This site poses a mixed chemical problem: greasy side chains lie among lysines on a helix, next to a strand with exposed backbone groups. A binder has to cover the hydrophobic surface without stranding charges or hydrogen-bonding groups. The target is a DUF721 domain-containing protein from unclassified Candidatus Gracilibacteria, and the binder is an antibody Fv. All structures and outcomes here come from a structural model, so they are plausible predictions that no experiment has checked.

Target sequence: MRICYFILKSMKLHLSEQKKILFIKTSVWNSIKNIFQVKKDLDISKYLISIKILENKVIIRTNKPIFNSEAILLEDEIKGEINQKLKKAEIDFEFELIYK

Starting design: VH: QVQLPESGPRLVKPSETLSLTCSVSGESITSSDYLWTWIRQHPGKGLEWIGNIHYSGSANYSPSLKTRLTISIDTSKNQFYLRLNSATAADTAVYYCARRPDPLNPGYDFGDNMDVWGQGTTVTVSS VL: DIVMTQSPLSLPVTPGEPASISCRSSQSLADEFGLQFLDWYLQKPGQSPQLLIYLADNRLSGVPDRFSGSGSGTYFTLKISRVEAEDVGVYYCMQNLQSPYTFGQGTKVEIK

Backbone model:
């Protein structure tokens, strides 16, 4: 995915790019929730504080630090599910998950 | 913590202008790309979106109110405003200001940083 | 304008029982990616509205897991698996797809 970087800095993105970014954020969080439910039998919906996308980095901030270490252990499964959703939507986005 | 107290006259005479102020405390009104929003609730009824404003001055209005409505912002005072001209009894309501995220804004943190609402202020339009 | 219609408008419940509220829109709330621009709010007695669920099924941080949202297109449901006394109030759906943003009429949930 190539977001027109200078347009983002000086004005709002084109509507279709804005919707793509929302879809990526939603796909990331829903994948994390599903993997934790499947692998840990744990509903983590209440832990999310924010998701930011900065270039190729997806920054996930939570209110529970122990979640972050467990998410790192599950990263391959989480990224696998995210990439499956992005491929189905024909979105080409290389990313790194950063937990804070 | 962010707070959004509403203020202004609680009684407005018919045909006069309904004017309200939302004072933002706990953060700068310019610190993020929020939509600074007015919503009202008529007696015993549901919620009605009135309009919003971005800190740049770009505003959007409900079409049913647009001809009478102005929403403005003063970033130096950390406030935004509602003016509704030619008030009628139908404008009697509880008025809320709210900080609402735009989920389509790519620079916005979404999640815990969603809606913040004021406590509401009752405005009665009566002679 | 997108018309939002809630059912039921009044929902008396016994604590511990489930509750279900439906919301129907006059047109699809889906975008081209299938995201559903439907939010759920609760207004507890004497309080301002508070967001519970965004994009149809995403529970906000701090909202109890007994709340869940589902649905797509023109029909959406909010479920409370076991109602507690603190859940009383008026529930609103709102479409966030296009201006003017519009609310359902509200569903008053109260202990019977």
């Amino acid at each position: 995915m190539r977001i027109c970087y200078f347009i983002l800095k000086s004005m709002k993105l084109h509507l279709s790019e804005q919707k793509k970014i929302l879809f990526i954020k939603t796909s990331v969080w829903n994948s994390i929730k599903n993997i934790f439910q499947v692998k840990k039998d744990l509903d983590i919906s209440k832990y999310l504080i924010s998701i930011k996308i900065l270039e190729n980095k997806v920054i996930i901030r939570t209110n529970k630090p122990i979640f972050n270490s467990e998410a790192i252990l599950l990263e391959d499964e989480i990224k696998g599910e995210i990439n499956q959703k992005l491929k189905k939507a024909e979105i080409d986005f290389e990313f790194e998950l950063i937990y804070k | 913590q962010v707070q959004l107290p509403e203020s202004g006259p609680r009684l407005v005479k018919p045909s006069e202008t309904l004017s309200l102020t939302c004072s933002v405390s706990g953060e700068s009104i310019t610190s993020s790309d929020y939509l600074w929003t007015w919503i009202r609730q008529h007696p015993g009824k549901g919620l009605e979106w009135i309009g919003n404003i971005h800190y740049s001055g770009s505003a959007n209005y409900s079409p049913s109110l647009k001809t009478r409505l102005t929403i403005s912002i003063d970033t130096s005072k950390n406030q935004f405003y509602l003016r509704l001209n030619s008030a009628t009894a139908a404008d009697t309501a509880v008025y809320y200001c709210a900080r609402r995220p735009d989920p389509l804004n790519p620079g916005y943190d979404f999640g815990d940083n969603m809606d913040v609402w004021g406590q509401g202020t009752t405005v009665t339009v009566s002679s | 304008d997108i018309v939002m219609t809630q059912s039921p408008l009044s929902l008396p419940v016994t604590p511990g029982e489930p509750a279900s509220i439906s919301c129907r829109s006059s047109q699809s709330l889906a975008d081209e990616f299938g995201l559903q621009f439907l939010d759920w709010y609760l207004q507890k007695p004497g309080q301002s509205p508070q967001l519970l669920i965004y994009l149809a099924d995403n529970r906000l941080s701090g909202v109890p897991d007994r709340f869940s949202g589902s649905g797509s297109g023109t029909y959406f449901t909010l479920k409370i698996s076991r109602v507690e006394a603190e859940d009383v109030g008026v529930y609103y759906c709102m479409q966030n797809l296009q201006s003017p943003y519009t609310f359902g009429q509200g569903t008053k949930v109260e202990i019977k």

Numbering is sequential along each chain. Binder residues carry the prefix VH or VL, and all others belong to the target. The starting design is the current lead until a trial improves on it.

Trial 1. What happens with VH D102L in CDR-H3 and VL R59S in CDR-L2?

Result: The design is predicted to bind far worse and cannot be placed reliably. VH D102 has no lasting target contact, while serine gives up VL R59's salt bridge to D43 and probably its hydrogen bond to S45. Either swap could be responsible.

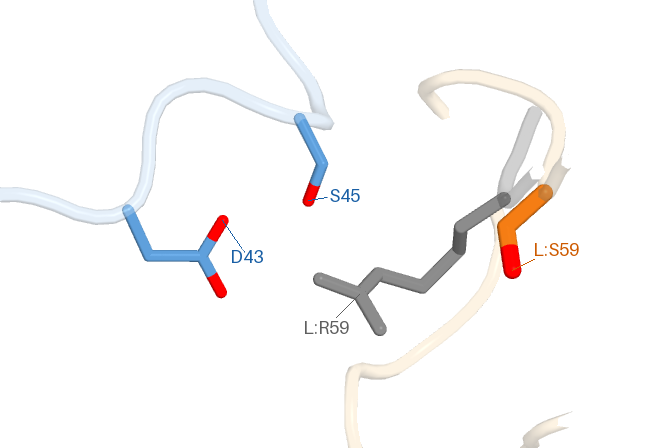
VL R59S near D43 and S45, with the old side chain gray, the new one orange and target residues blue. The close-ups each come from a single predicted structure, whose polar contacts are dashed; the description keeps to bonds found in a majority of the models.

Trial 2. How does VH F110D in CDR-H3 fare?

Result: Binding is much less likely, by the model, and the pose is uncertain. The phenylalanine rests against K25 and I51, and its backbone hydrogen-bonds to I51's. A small, charged aspartate probably cannot replace that nonpolar cover.

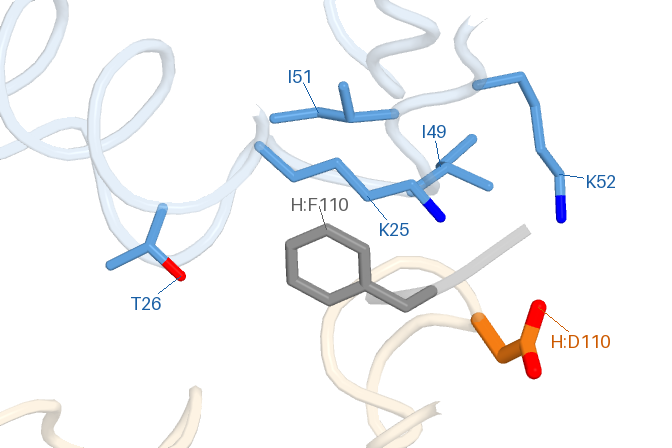
VH F110D beside K25, T26, I49, I51 and K52.

Trial 3. What does VL E32A do in CDR-L1?

Result: It is expected to hurt. The glutamate forms a salt bridge with K19, which alanine cannot make. Losing it may explain why no dependable pose emerges.

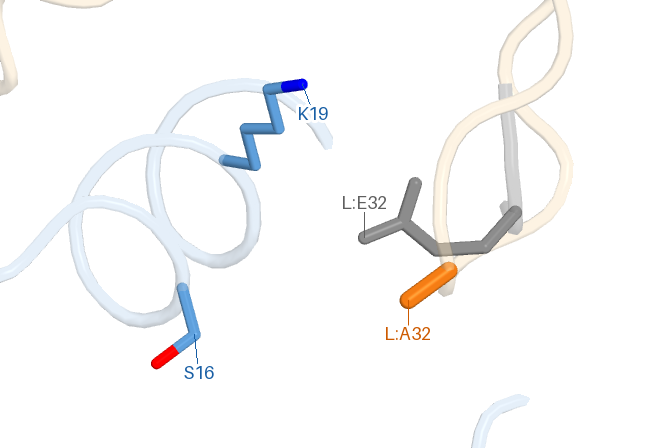
VL E32A near S16 and K19.

Trial 4. What about VH D112I in CDR-H3 with VL R59H?

Result: This pair is predicted to bind worse, with no clear placement. VH D112 lies against I49 and pairs with its backbone, an arrangement that branched isoleucine might disturb. Histidine is also a poor partner for D43, so the cause remains open.

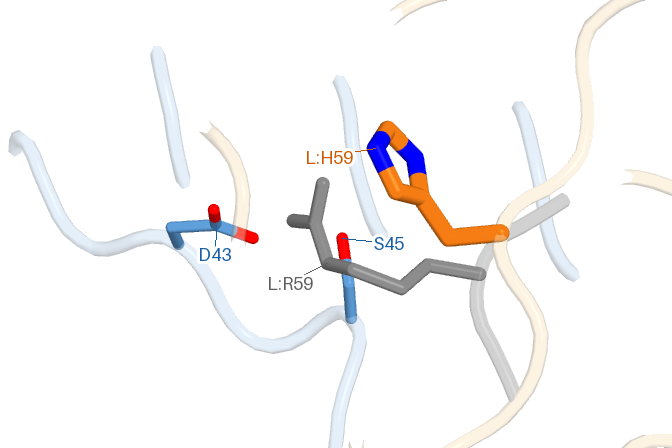
VL R59H near D43 and S45.

Trial 5. And VL R59K alone?

Result: Predicted binding is about unchanged. Lysine keeps the charge but holds neither D43 nor S45, and CDR-H3 loses polar links to K25, I51 and K52. This suggests that the arginine's contacts are dispensable.

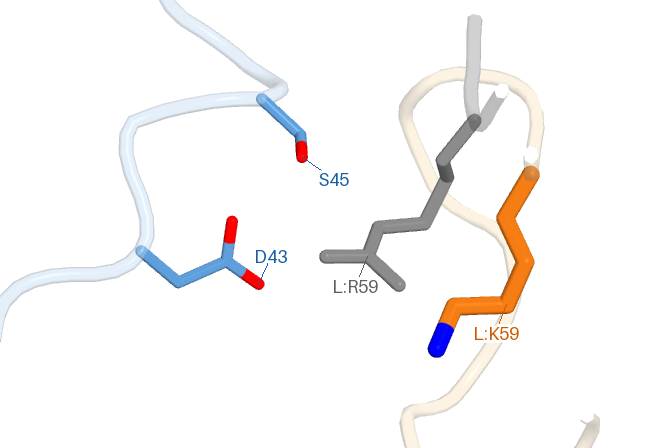
VL R59K near D43 and S45.

Trial 6. How do VH D109Q and VH G111L fare in CDR-H3?

Result: They are expected to hurt, and the pose becomes doubtful. Glutamine removes the charge that pairs with K52. Leucine adds bulk where glycine just grazes L48 and I49, possibly crowding the strand.

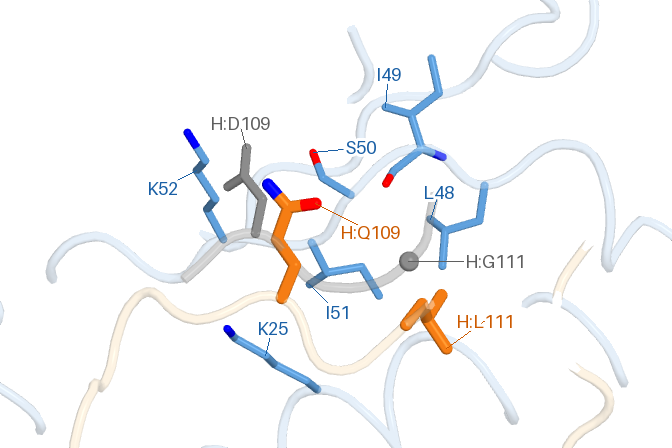
VH D109Q and VH G111L beside K25 and the stretch from L48 to K52.

Trial 7. What follows from VH P103R in CDR-H3?

Result: The design is predicted to bind far better and becomes the current lead. Proline and arginine both lie against L22, so their contacts do not explain the gain. Releasing proline's backbone constraint may let the loop settle more favorably.

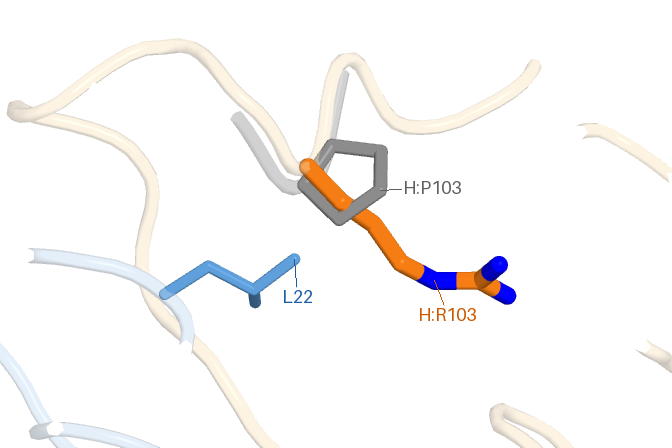
VH P103R beside L22.

Trial 8. What happens with VH F110H and, in CDR-L1, VL D31L?

Result: The model finds binding much less likely and settles on no pose. VH F110 now nestles among L22, K25, T26, W29 and I51, surroundings that may suit the more polar histidine poorly. Leucine also removes a negative charge beside K19.

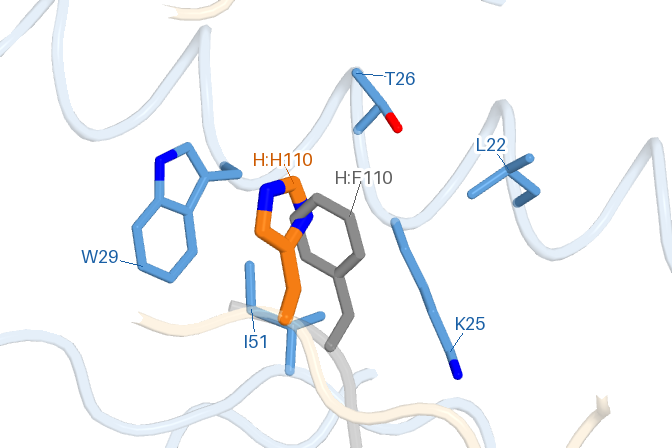
VH F110H among L22, K25, T26, W29 and I51.

Trial 9. How about VH P106L with VH Y108E, both in CDR-H3?

Result: A large loss in binding is predicted. Glutamate gains a salt bridge to K25, but leucine gives up proline's contacts with L13 and I21 and its backbone hydrogen bond to K25. VH F110 also loses T26, W29 and its backbone link to I51. The new charge pair apparently cannot repay the disrupted fit.

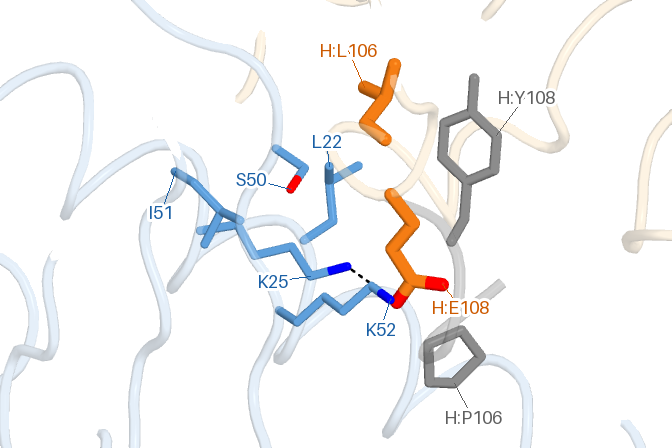
VH P106L and VH Y108E near L22, K25, S50, I51 and K52, with the old binder laid onto the new pose.

Trial 10. What does VH L104M do in CDR-H3?

Result: It is predicted to bind worse. Leucine sits against Q18 and K19. Methionine keeps K19 and makes a backbone hydrogen bond to Q18, but VH P106 loses L13 and its bond to K25, and VL D31 leaves K19. The unbranched side chain may seat the loop less well.

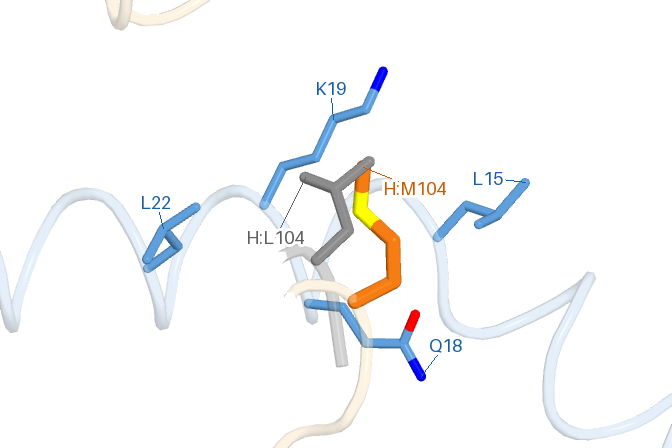
VH L104M beside L15, Q18, K19 and L22.

Trial 11. What about VL D31W?

Result: This swap is expected to hurt badly, and no trustworthy pose is found. Aspartate lies against K19, so a bulky, neutral tryptophan may both crowd the lysine and weaken its attraction.

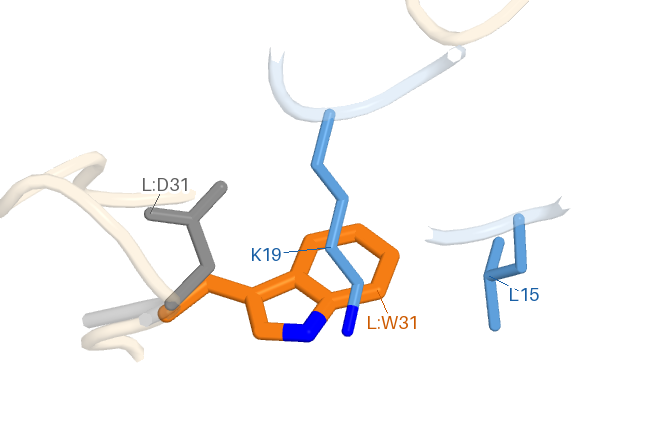
VL D31W near L15 and K19.

Trial 12. How does VH L104P fare?

Result: Predicted binding is far worse, with the placement unresolved. Proline lacks leucine's reach toward Q18 and K19 and restricts the backbone, which could distort the loop.

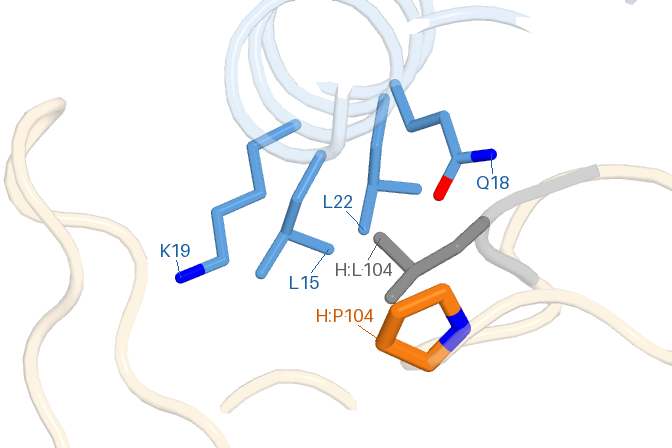
VH L104P near L15, Q18, K19 and L22, with the variant laid onto the earlier design's pose.

Trial 13. What follows from VL R59P with VL L60E in CDR-L2?

Result: Binding is more likely, by the model, and both swaps join the current lead. The D43 salt bridge goes, and neither new residue holds a lasting target contact. Elsewhere, VH Y108 meets L22 as VH F110 leaves it, VL F33 reaches A89, and VL D65 reaches K46. The benefit seems indirect and cannot be assigned to either swap.

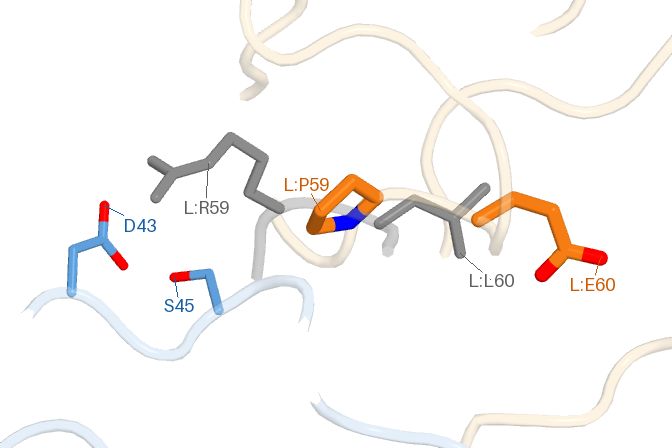
VL R59P and VL L60E, shown with D43 and S45.

Trial 14. What happens with VH D109I and VL D31Q?

Result: The design is predicted to bind much worse. Isoleucine touches S50 but forfeits the K52 salt bridge, while glutamine hydrogen-bonds to K19. The pose shifts, and VH P106 loses its hold on I21 and K25. Removing acids from this lysine-rich surface is a plausible cause.

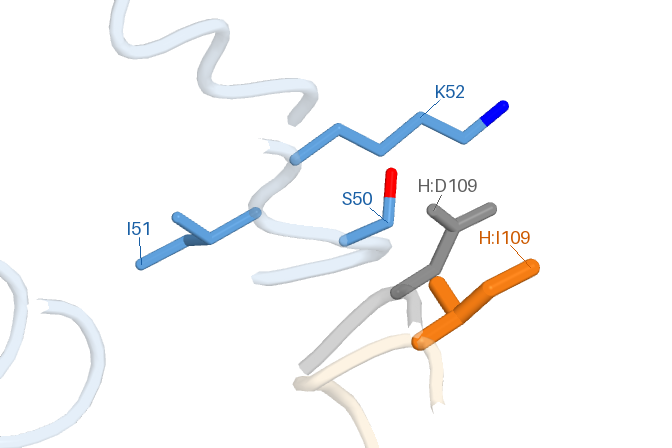
VH D109I beside S50, I51 and K52.

Trial 15. And VH L104E with VH D109G?

Result: The pair is expected to hurt greatly. Glutamate loses leucine's contact with Q18 and touches K19 without forming a salt bridge. Glycine gives up the charge pair with K52 and only brushes S50 and I51. Both losses may contribute.

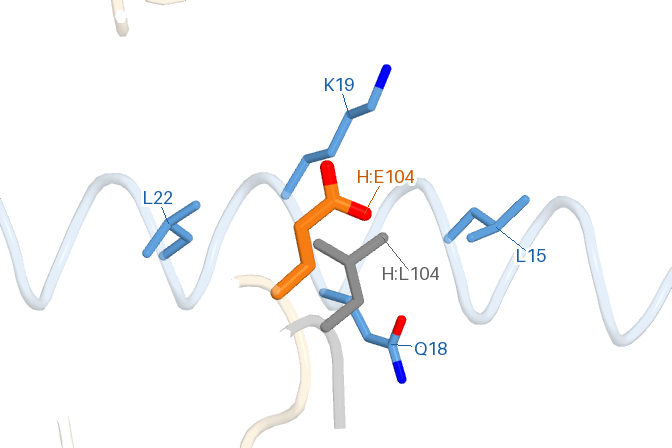
VH L104E beside L15, Q18, K19 and L22.

Trial 16. How do VH G107D and VH D109E fare in CDR-H3?

Result: They are predicted to improve binding and enter the current lead. VH D107, like the glycine, only skims K25. The longer VH E109 still touches K52 but now forms its salt bridge with R61 and hydrogen-bonds to S50. VH F110's side chain trades L48 and I51 for L22. Glutamate's reach may help, though it is not tested alone.

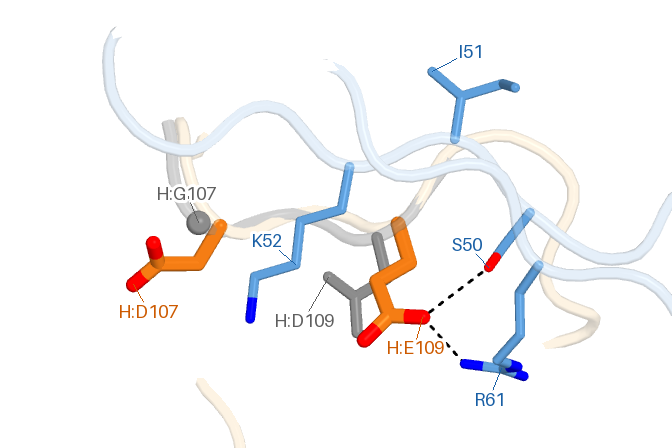
VH D109E and VH G107D, shown with S50, I51, K52 and R61.

Trial 17. What about VH E109Q with VH G111V?

Result: The model makes binding far less likely. Glutamine touches S50 but loses the hydrogen bond and the R61 salt bridge. Valine makes only glancing contact with L48 and I49, while VH Y108 and VH F110 both leave L22. Lost charge, added bulk or both could be at work.

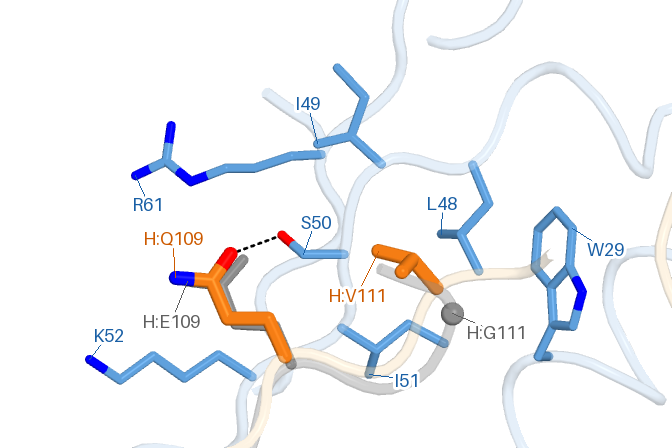
VH E109Q and VH G111V near W29, R61 and the stretch from L48 to K52.

Trial 18. What do VH Y108P and, in CDR-L1, VL L35A do?

Result: Much worse binding is predicted, without a credible pose. VH Y108 covers L22 and hydrogen-bonds to K25 through its backbone, while VL L35 covers L22, F23 and T26. Both swaps shrink the side chains over this patch, probably leaving it exposed.

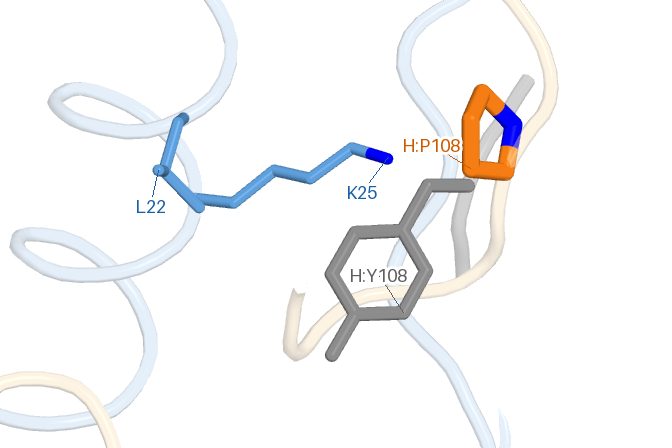
VH Y108P near L22 and K25.

The overall best design comes from trial 16 and carries VH P103R, VH G107D, VH D109E, VL R59P and VL L60E. It is predicted to bind far better than the start, with a confidently modelled interface.

Final design: VH: QVQLPESGPRLVKPSETLSLTCSVSGESITSSDYLWTWIRQHPGKGLEWIGNIHYSGSANYSPSLKTRLTISIDTSKNQFYLRLNSATAADTAVYYCARRPDRLNPDYEFGDNMDVWGQGTTVTVSS VL: DIVMTQSPLSLPVTPGEPASISCRSSQSLADEFGLQFLDWYLQKPGQSPQLLIYLADNPESGVPDRFSGSGSGTYFTLKISRVEAEDVGVYYCMQNLQSPYTFGQGTKVEIK

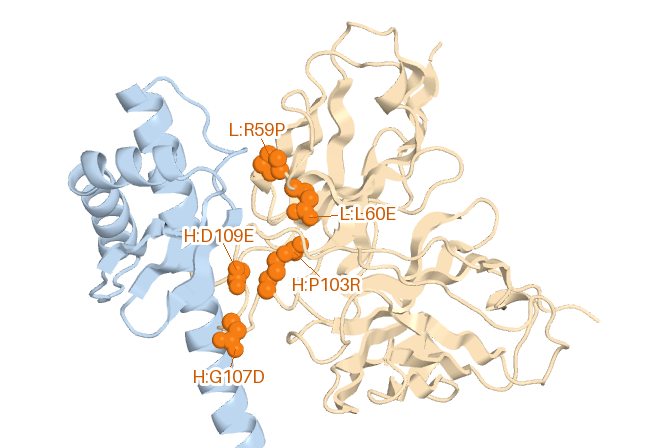
The final complex, with the target pale blue, the binder pale orange and side chains that differ from the start as orange spheres.

The predictions favor nonpolar cover for the helix around L22 and F23, supplied by VH Y108, VH F110, VL F33, VL L35, VL F37 and VL L55. They favor leucine at VH 104 against Q18 and K19, and a CDR-H3 shape that hydrogen-bonds through its backbone to K25 and I51. Arginine at VH 103 gives the clearest single-swap gain, for reasons the contacts leave open.

Around this core, the model prefers acids facing the target's positive charges: VL D31 and VL E32 at K19, and VH E109 near K52 and R61. A salt bridge to D43 appears optional. The predictions argue against a charged replacement for VH F110, bulk at VL 31, and methionine or proline at VH 104. On the weaker evidence of paired swaps, they also discourage removing the acid at VH 109, enlarging VH G111, or trading the loop's fit for a new charge pair.